The nanobody covered a patch of a bacterial DUF3781 domain-containing protein where a helix, bearing both hydrophobic and charged side chains, lay beside loops and a short stretch of strand. Every structure and binding outcome described here was computed; nothing was measured.

Target sequence: MEHLLKAIIMERLCYTQLVYDRINRKLGLHLSPQEIESFVSDIIKCTDEAHILKKGKNYYISNGTVHIRITINSATYRVITVDKI

Starting nanobody: QVQLVETGGGSVQAGDSLTLSCAASERLSNVLMLGWYRQVPGKEREPVAALLGKPGFTNYADSVEGRFTISRDNAKNTMYLRMSSLKPEDTAVYYCAAHLNWYSSPATLYWGQGTQVTVSS

Folding the sequences together gives this model.
């Protein structure tokens, strides 16, 4: 797998205000927007590119160490949600 | 370059506590994630506990949540896994790992050599 996909994702990640509230709610956290962005970014950096899967309109980034999947729109790179896995 | 060394493993009885230590050969800077993993012979290495460098977020495998605690002492350049209420199914070789963010490349994962934990019923 190429390193380019993670680099593109990391460069283009973006967030809506609603996604910060969603992430806090889904994970039971109380992080600021800045802390959430660092949290998401660090998980992606620690995830092997082999665990980044494009299905339909989304990238699904699954990190088995922290048991979290991050869902990102593949056209806009907008973070959609996170899920415990 | 970076070496991680686990200590503190051993044989204990079910219900006992044990603390594992993971000492790094040098100060760890640019830490993205620290973790503990375990492996039972014939099975794949599995994550047990993780600590993200910021904001100190921790997460645990369901099977150990409430019983194990990951922590870090930057002054001693050491991370720990405090294990309580140990069960026979916790028997495994335990490995520590560090994900470091090198300036110009993706995160690099470093592993320790492992320490055996054996829990008798």
């Amino acid at each position: 797998m190429e390193h380019l996909l993670k680099a593109i994702i990391m460069e283009r990640l973006c967030y809506t205000q609603l996604v910060y509230d969603r992430i806090n709610r889904k994970l039971g956290l109380h992080l600021s927007p800045q802390e959430i962005e660092s949290f998401v970014s660090d998980i992606i950096k620690c995830t092997d590119e082999a665990h980044i899967l494009k299905k339909g309109k989304n990238y699904y980034i699954s990190n088995g160490t922290v048991h979290i999947r991050i869902t990102i729109n593949s056209a806009t790179y907008r973070v959609i949600t996170v899920d415990k896995i | 370059q970076v070496q991680l060394v686990e200590t503190g493993g051993g044989s204990v009885q079910a219900g006992d506590s044990l603390t594992l230590s993971c000492a790094a050969s040098e100060r760890l800077s640019n830490v993205l994630m620290l973790g503990w993993y375990r492996q039972v012979p014939g099975k794949e290495r599995e994550p047990v506990a993780a600590l993200l460098g910021k904001p100190g977020f921790t997460n645990y495998a369901d099977s150990v949540e409430g019983r194990f605690t990951i922590s870090r002492d930057n002054a001693k350049n050491t991370m720990y896994l405090r294990m309580s209420s140990l069960k026979p199914e916790d028997t495994a070789v335990y490995y520590c790992a560090a994900h470091l963010n090198w300036y110009s490349s993706p995160a690099t994962l470093y592993w320790g050599q492992g320490t055996q934990v054996t829990v008798s019923s």

Residues are numbered sequentially along each chain, not by an antibody scheme, and all mutations were in the binder. Initially, its CDR1 residues Leu32 and Met33 and CDR3 residue His99 gathered around target Cys46. In CDR2, Leu52, Pro55 and Phe57 covered the target's hydrophobic Leu29, Leu31, Phe39, Ile43 and Ile68. Framework Tyr37 hydrogen-bonded to target Thr65.

## Design 1

Together, p.Met33Glu, p.Asn101Asp and p.Ala107Asp were predicted to impair binding. Met33 had rested on target Cys46, Thr65 and Val66, while both CDR3 residues only grazed target Lys45. The variant could not be placed reliably, perhaps because burying glutamate against uncharged residues is costly.

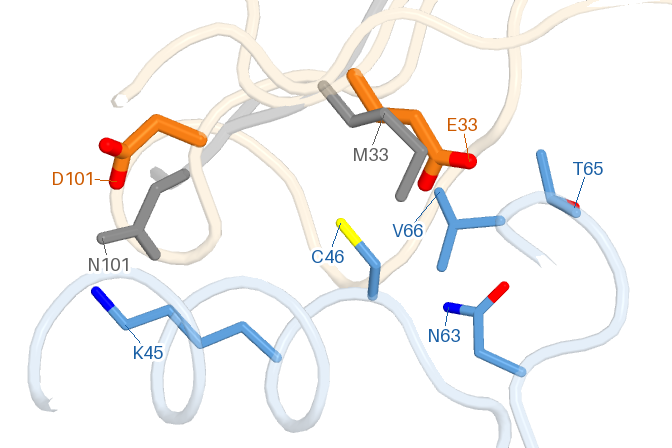
Mutations p.Met33Glu and p.Asn101Asp, with old side chains gray, new ones orange, and target residues including Lys45, Cys46 and Thr65 blue. Here and below, any dashes link polar atoms that lie close in one sampled model; a bond that most other predictions lack is treated as absent in the text.

## Design 2

The pair p.Leu32His and p.Leu52Ile underperformed the starting design in silico. Leu32 had touched target Asp42, Lys45 and Cys46, and Leu52 target Phe39 and Ile43. No dependable complex emerged; histidine's polarity or isoleucine's branching near the backbone may have fitted poorly.

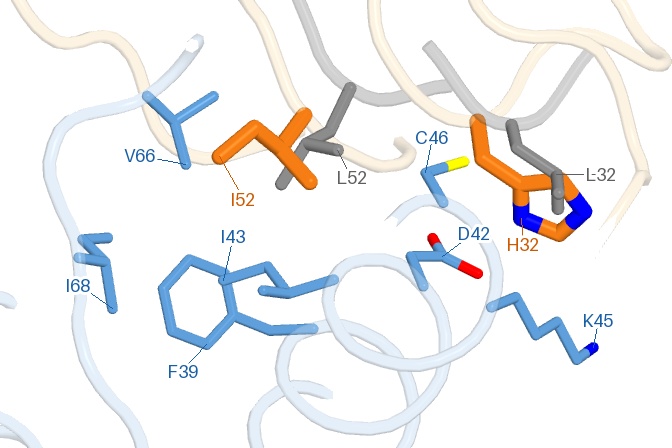
Mutations p.Leu52Ile and p.Leu32His with target Phe39, Asp42, Ile43 and Cys46.

## Design 3

With p.Leu32Ile, p.Leu52Phe and p.His99Ser, predicted binding was reduced. All three original residues had leaned on the target helix spanning Phe39 to Cys46, and their replacements' contacts were uncertain. Phenylalanine may have crowded that helix, or serine may have left Cys46 less covered.

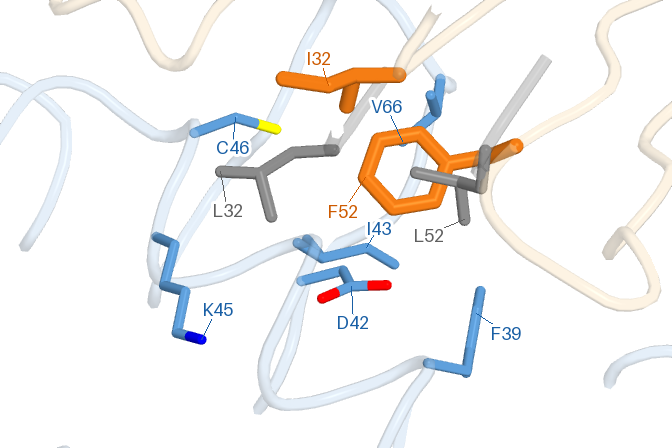
Mutations p.Leu52Phe and p.Leu32Ile with target Phe39, Ile43 and Cys46.

## Design 4

Combining p.Met33Phe with p.Ala50Gln also reduced predicted binding. Met33 and CDR2's Ala50 had both lain against target Thr65 and Val66. That loop possibly had no room for bulkier side chains, though the modelled complex was too uncertain to tell.

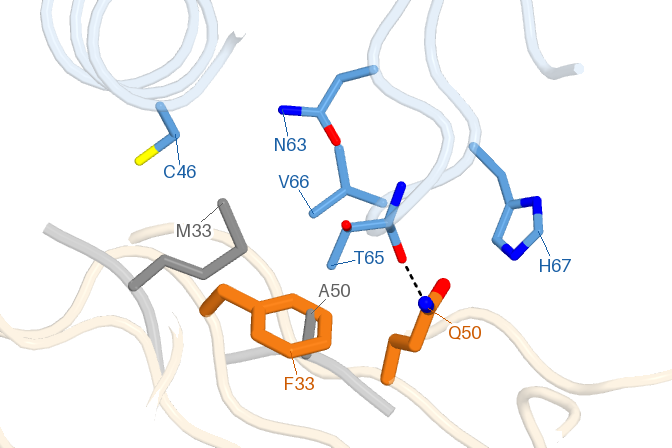
Mutations p.Met33Phe and p.Ala50Gln beside target Cys46, Thr65 and Val66.

## Design 5

The mutations p.Lys54Arg and p.Ala107Glu were predicted to improve binding. In CDR2, Lys54 had scarcely reached target Asp42, whereas arginine formed a salt bridge with it and touched target Ser38. Glu107 paired with target Lys6 and contacted target Asp48. Elsewhere, binder Phe57 lost target Ile68. Either new charge pair could explain the gain, and both mutations entered the running best.

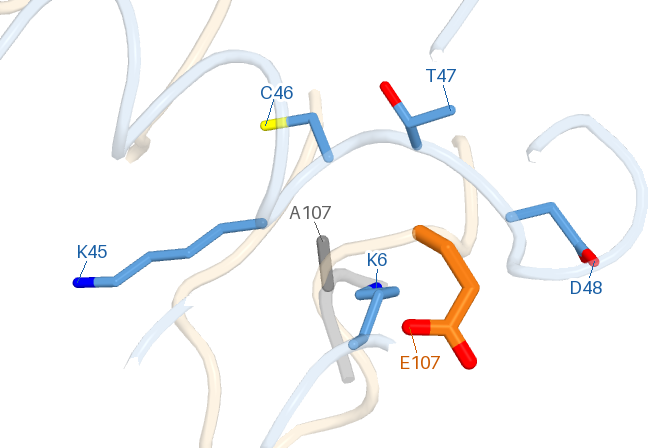
Mutation p.Ala107Glu with target Lys6, Lys45 and Asp48, the old binder superimposed on the new pose.

## Design 6

Adding p.Leu32Trp, p.Trp102Glu and p.Glu107Met sharply reduced predicted binding. Methionine could not keep Glu107's salt bridge to target Lys6, and tryptophan may have been too large beside target Lys45 and Cys46. CDR3's Trp102 had made no lasting contact. The variant had no trustworthy placement to separate these effects.

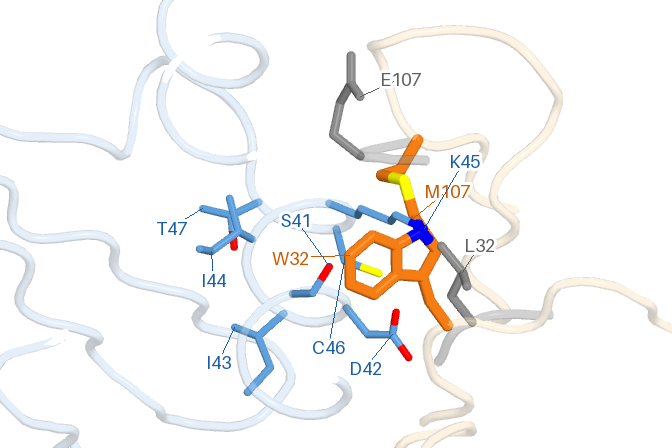
Mutations p.Glu107Met and p.Leu32Trp overlaid on the earlier pose, near target Asp42, Lys45 and Cys46.

## Design 7

A design carrying p.Phe57Tyr and p.Pro106Asn outperformed the running best in silico and replaced it. Tyr57 kept an aromatic ring on target Leu29 and Phe39 and regained Ile68, while binder Asn59 gained a hydrogen bond to target His67. In CDR3, Asn106 gave up proline's contact with target Lys45, and Glu107 lost its salt bridge. A better CDR2 fit plausibly outweighed these losses.

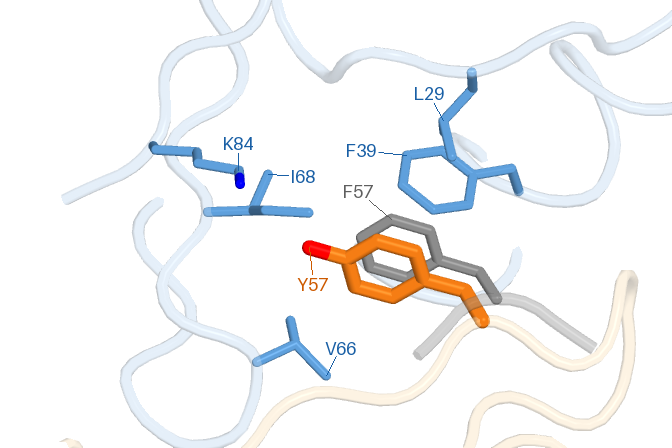
Mutation p.Phe57Tyr among target Leu29, Phe39 and Ile68.

## Design 8

Next, p.Pro55Val and p.Tyr57Met were predicted to impair binding. Val55 still met target Leu31 and Phe39, and Met57 kept all of tyrosine's partners, so direct contacts explained little. However, binder Arg54 left target Ser38, and Asn59's bond to target His67 disappeared. The rigid proline and tyrosine rings may have helped position CDR2.

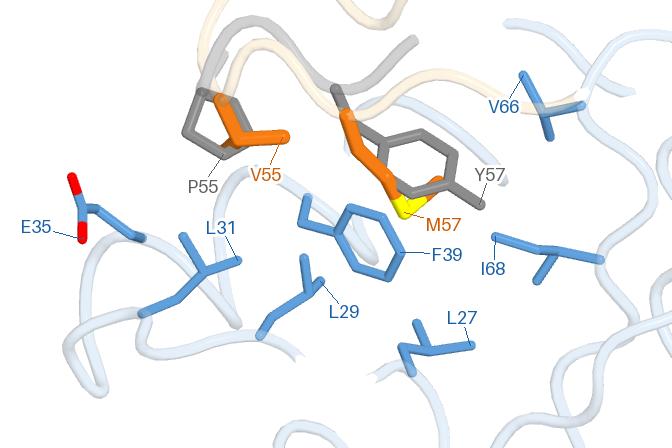
Mutations p.Tyr57Met and p.Pro55Val with target Leu29, Leu31, Phe39 and Ile68.

## Design 9

After p.Met33His and p.Asn59Leu, predicted binding was greatly reduced. Asn59 had hydrogen-bonded to target His67 and the backbone of target Val66, which a leucine side chain cannot do. Histidine also replaced a flexible hydrophobic chain near target Cys46. Either change could explain why no clear binding mode emerged.

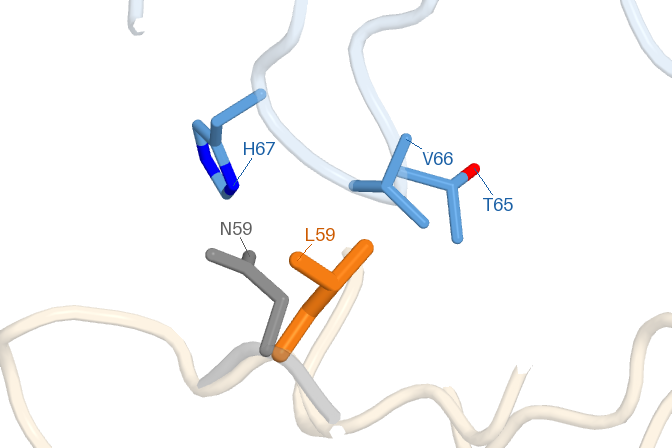
Mutation p.Asn59Leu overlaid on the earlier pose, beside target Thr65, Val66 and His67.

## Design 10

The combination of p.Tyr57Gly and p.Asn101Met underperformed badly in silico. Asn101 had only brushed target Lys45, but glycine removed the whole ring covering target Leu29, Phe39 and Ile68. That loss seemed the likelier cause, although the new arrangement was unresolved.

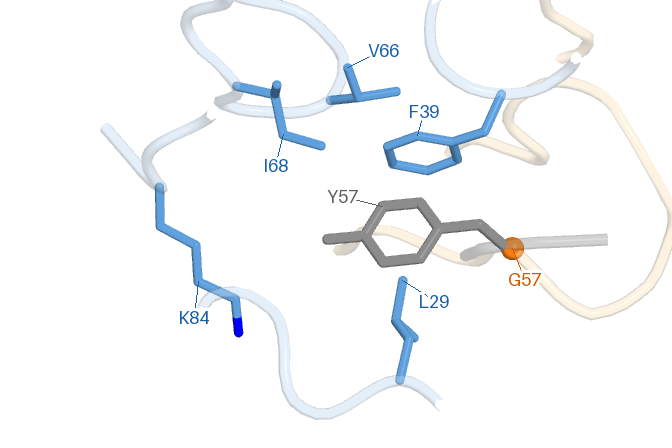
Mutation p.Tyr57Gly overlaid on the earlier pose, with target Leu29, Phe39 and Ile68.

## Design 11

Together, p.Leu32Val, p.Ser105Tyr and p.Glu107Ala were predicted to improve binding greatly. Neither Ser105 nor Glu107 had held a stable contact in the running best. Tyr105 now lay across target His3, Lys6, Ala7 and Met10, and neighbouring Asn106 hydrogen-bonded to that lysine. The restored Ala107 settled against target Lys45, with a hydrogen bond between their backbones. The smaller Val32 released Lys45 but kept target Asp42 and Cys46.

Tyrosine's broad ring probably helped by enlarging the interface, though its effect was not isolated. All three mutations were carried forward.

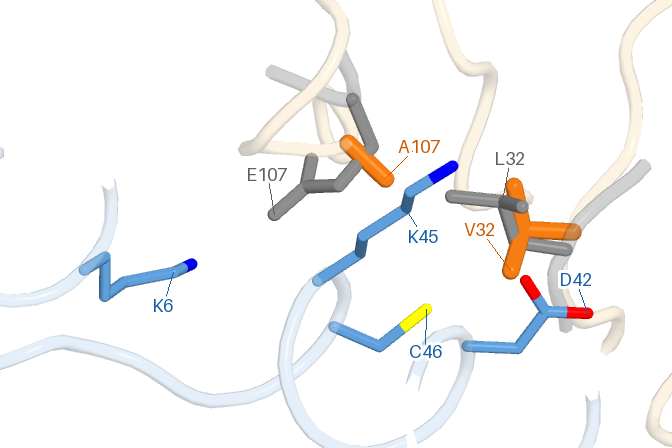
Mutations p.Leu32Val and p.Glu107Ala with target Lys6, Asp42, Lys45 and Cys46.

## Design 12

With p.Ser29Val and p.His99Asp, predicted binding was strongly reduced. Position 29 in CDR1 made no consistent contact either way. Asp99 traded target Cys46 for a salt bridge with target Lys45, while Tyr105 lost target His3 and Asn106 lost its bond to target Lys6. The new charge pair apparently did not repay the disturbance to CDR3.

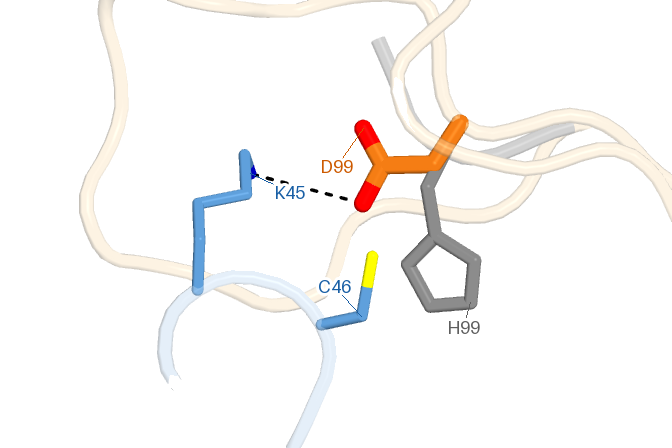
Mutation p.His99Asp beside target Lys45 and Cys46.

## Design 13

The trio p.His99Asp, p.Asn101Leu and p.Ser104Lys underperformed in silico. Asp99 stayed on target Cys46, Leu101 leaned on target Lys45, and Lys104 remained peripheral. Tyr105 gained a hydrogen bond to target Glu11 but left His3 and Lys6, and Ala107 no longer nestled against target Lys45. This suggested a less favorable seating of CDR3.

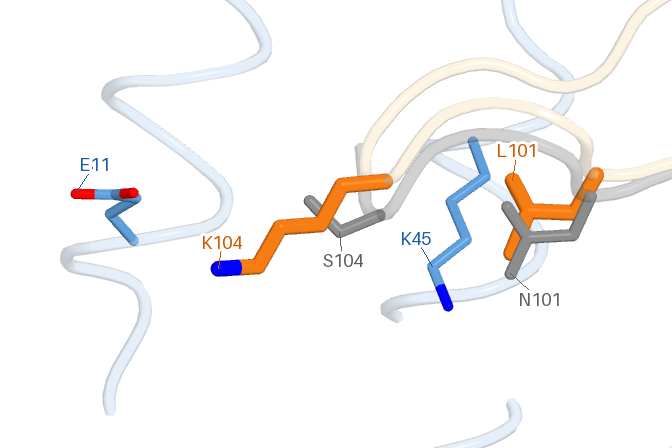
Mutations p.Ser104Lys and p.Asn101Leu with target Glu11 and Lys45.

## Design 14

On their own, p.His99Asp and p.Ser104Lys were predicted to impair binding severely. Both positions kept their contacts, but Tyr105 again exchanged target His3 and Lys6 for Glu11. Design 13 differed only by Leu101 and lost less, so leucine seemed to soften the damage, perhaps by covering the hydrocarbon stem of target Lys45.

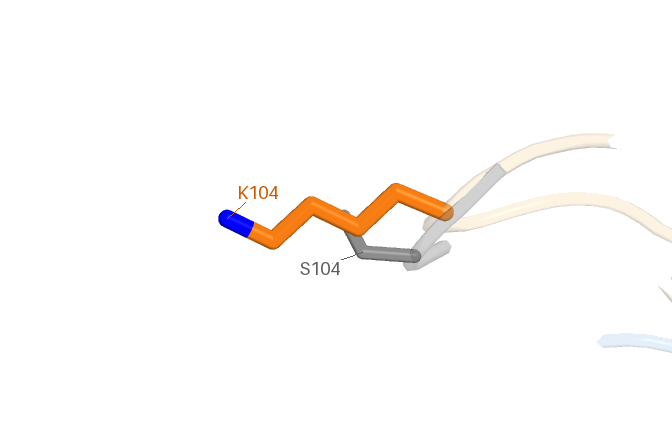
Mutation p.Ser104Lys, with no target residue near enough to draw.

## Design 15

Pairing p.His99Asp with p.Thr108Arg left predicted binding much reduced. Asp99 still touched target Cys46, and neither residue at CDR3 position 108 engaged the target steadily. Tyr105 again lost target His3, and Asn106 its bond to target Lys6. The recurring pattern implicated Asp99, although it was never tested alone.

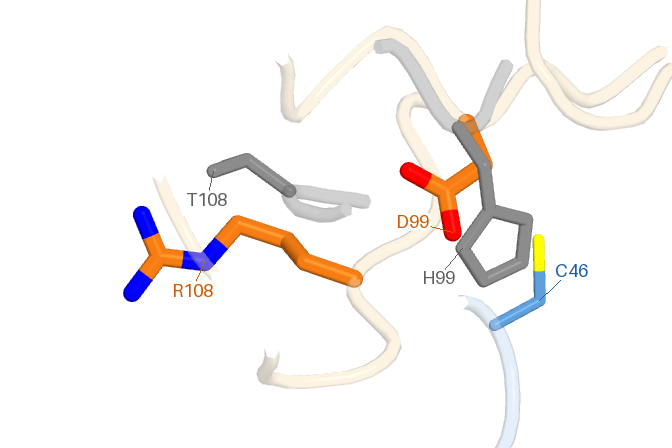
Mutations p.His99Asp and p.Thr108Arg with target Cys46.

## Design 16

A variant with p.Tyr57Asp, p.Ser104Ala and p.Asn106Glu underperformed the running best by a wide margin in silico. Aspartate brought charge to the position facing target Leu29, Phe39 and Ile68, a likely mismatch. Replacing Asn106, the partner of target Lys6, may also have mattered, whereas Ser104 had hardly touched the target. The new contacts could not be established.

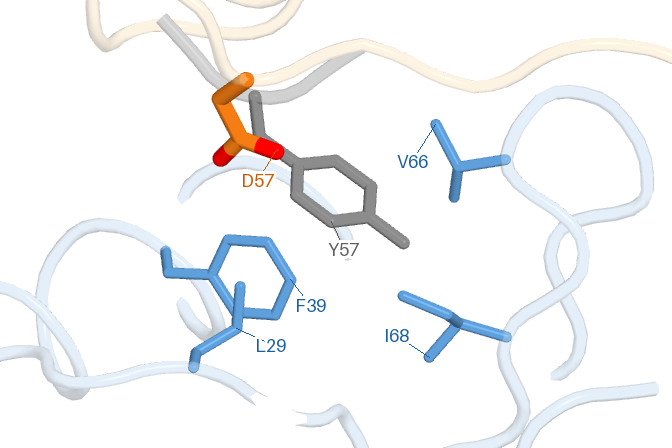
Mutation p.Tyr57Asp overlaid on the earlier pose, among target Leu29, Phe39 and Ile68.

## The overall best

Design 11 was the overall best, far outperforming the start in silico, with a confidently predicted interface. It carried p.Leu32Val, p.Lys54Arg, p.Phe57Tyr, p.Ser105Tyr and p.Pro106Asn.

Final nanobody: QVQLVETGGGSVQAGDSLTLSCAASERLSNVVMLGWYRQVPGKEREPVAALLGRPGYTNYADSVEGRFTISRDNAKNTMYLRMSSLKPEDTAVYYCAAHLNWYSYNATLYWGQGTQVTVSS

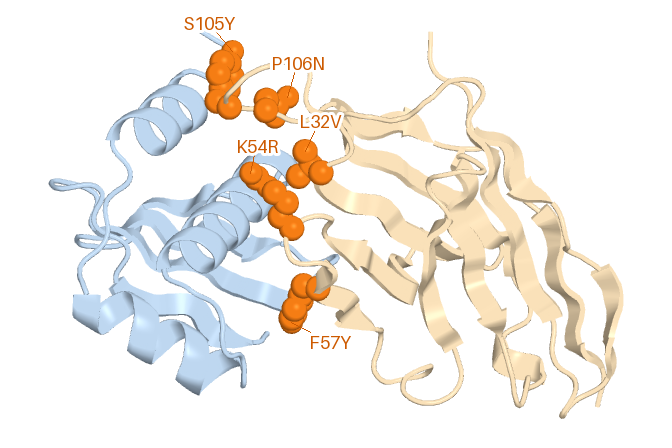
The whole final complex, with the target pale blue, the binder pale orange and side chains that differ from the start as orange spheres.

## What this target wanted

In CDR2, the predictions favored hydrophobic cover around target Phe39, supplied by Leu52, Pro55 and an aromatic Tyr57. Polar partners flanked it: Arg54 for target Asp42, and Asn59 for target Val66 and His67. Around target Cys46 and Thr65, they favored compact Val32 and Ala50, flexible Met33 and His99, with the unvaried framework Tyr37 and Pro47 in support. In CDR3, they favored Tyr105 on the target's N-terminal helix, Asn106 bonding to target Lys6, and a small Ala107 against target Lys45.

Designs fared worse in silico when they lacked the ring at binder position 57, put rings at 32, replaced Met33, Leu52 or Asn59, or carried aspartate at 99, even when it formed a salt bridge. Because mutations came in groups, these predicted preferences were firmer for combinations than for single residues.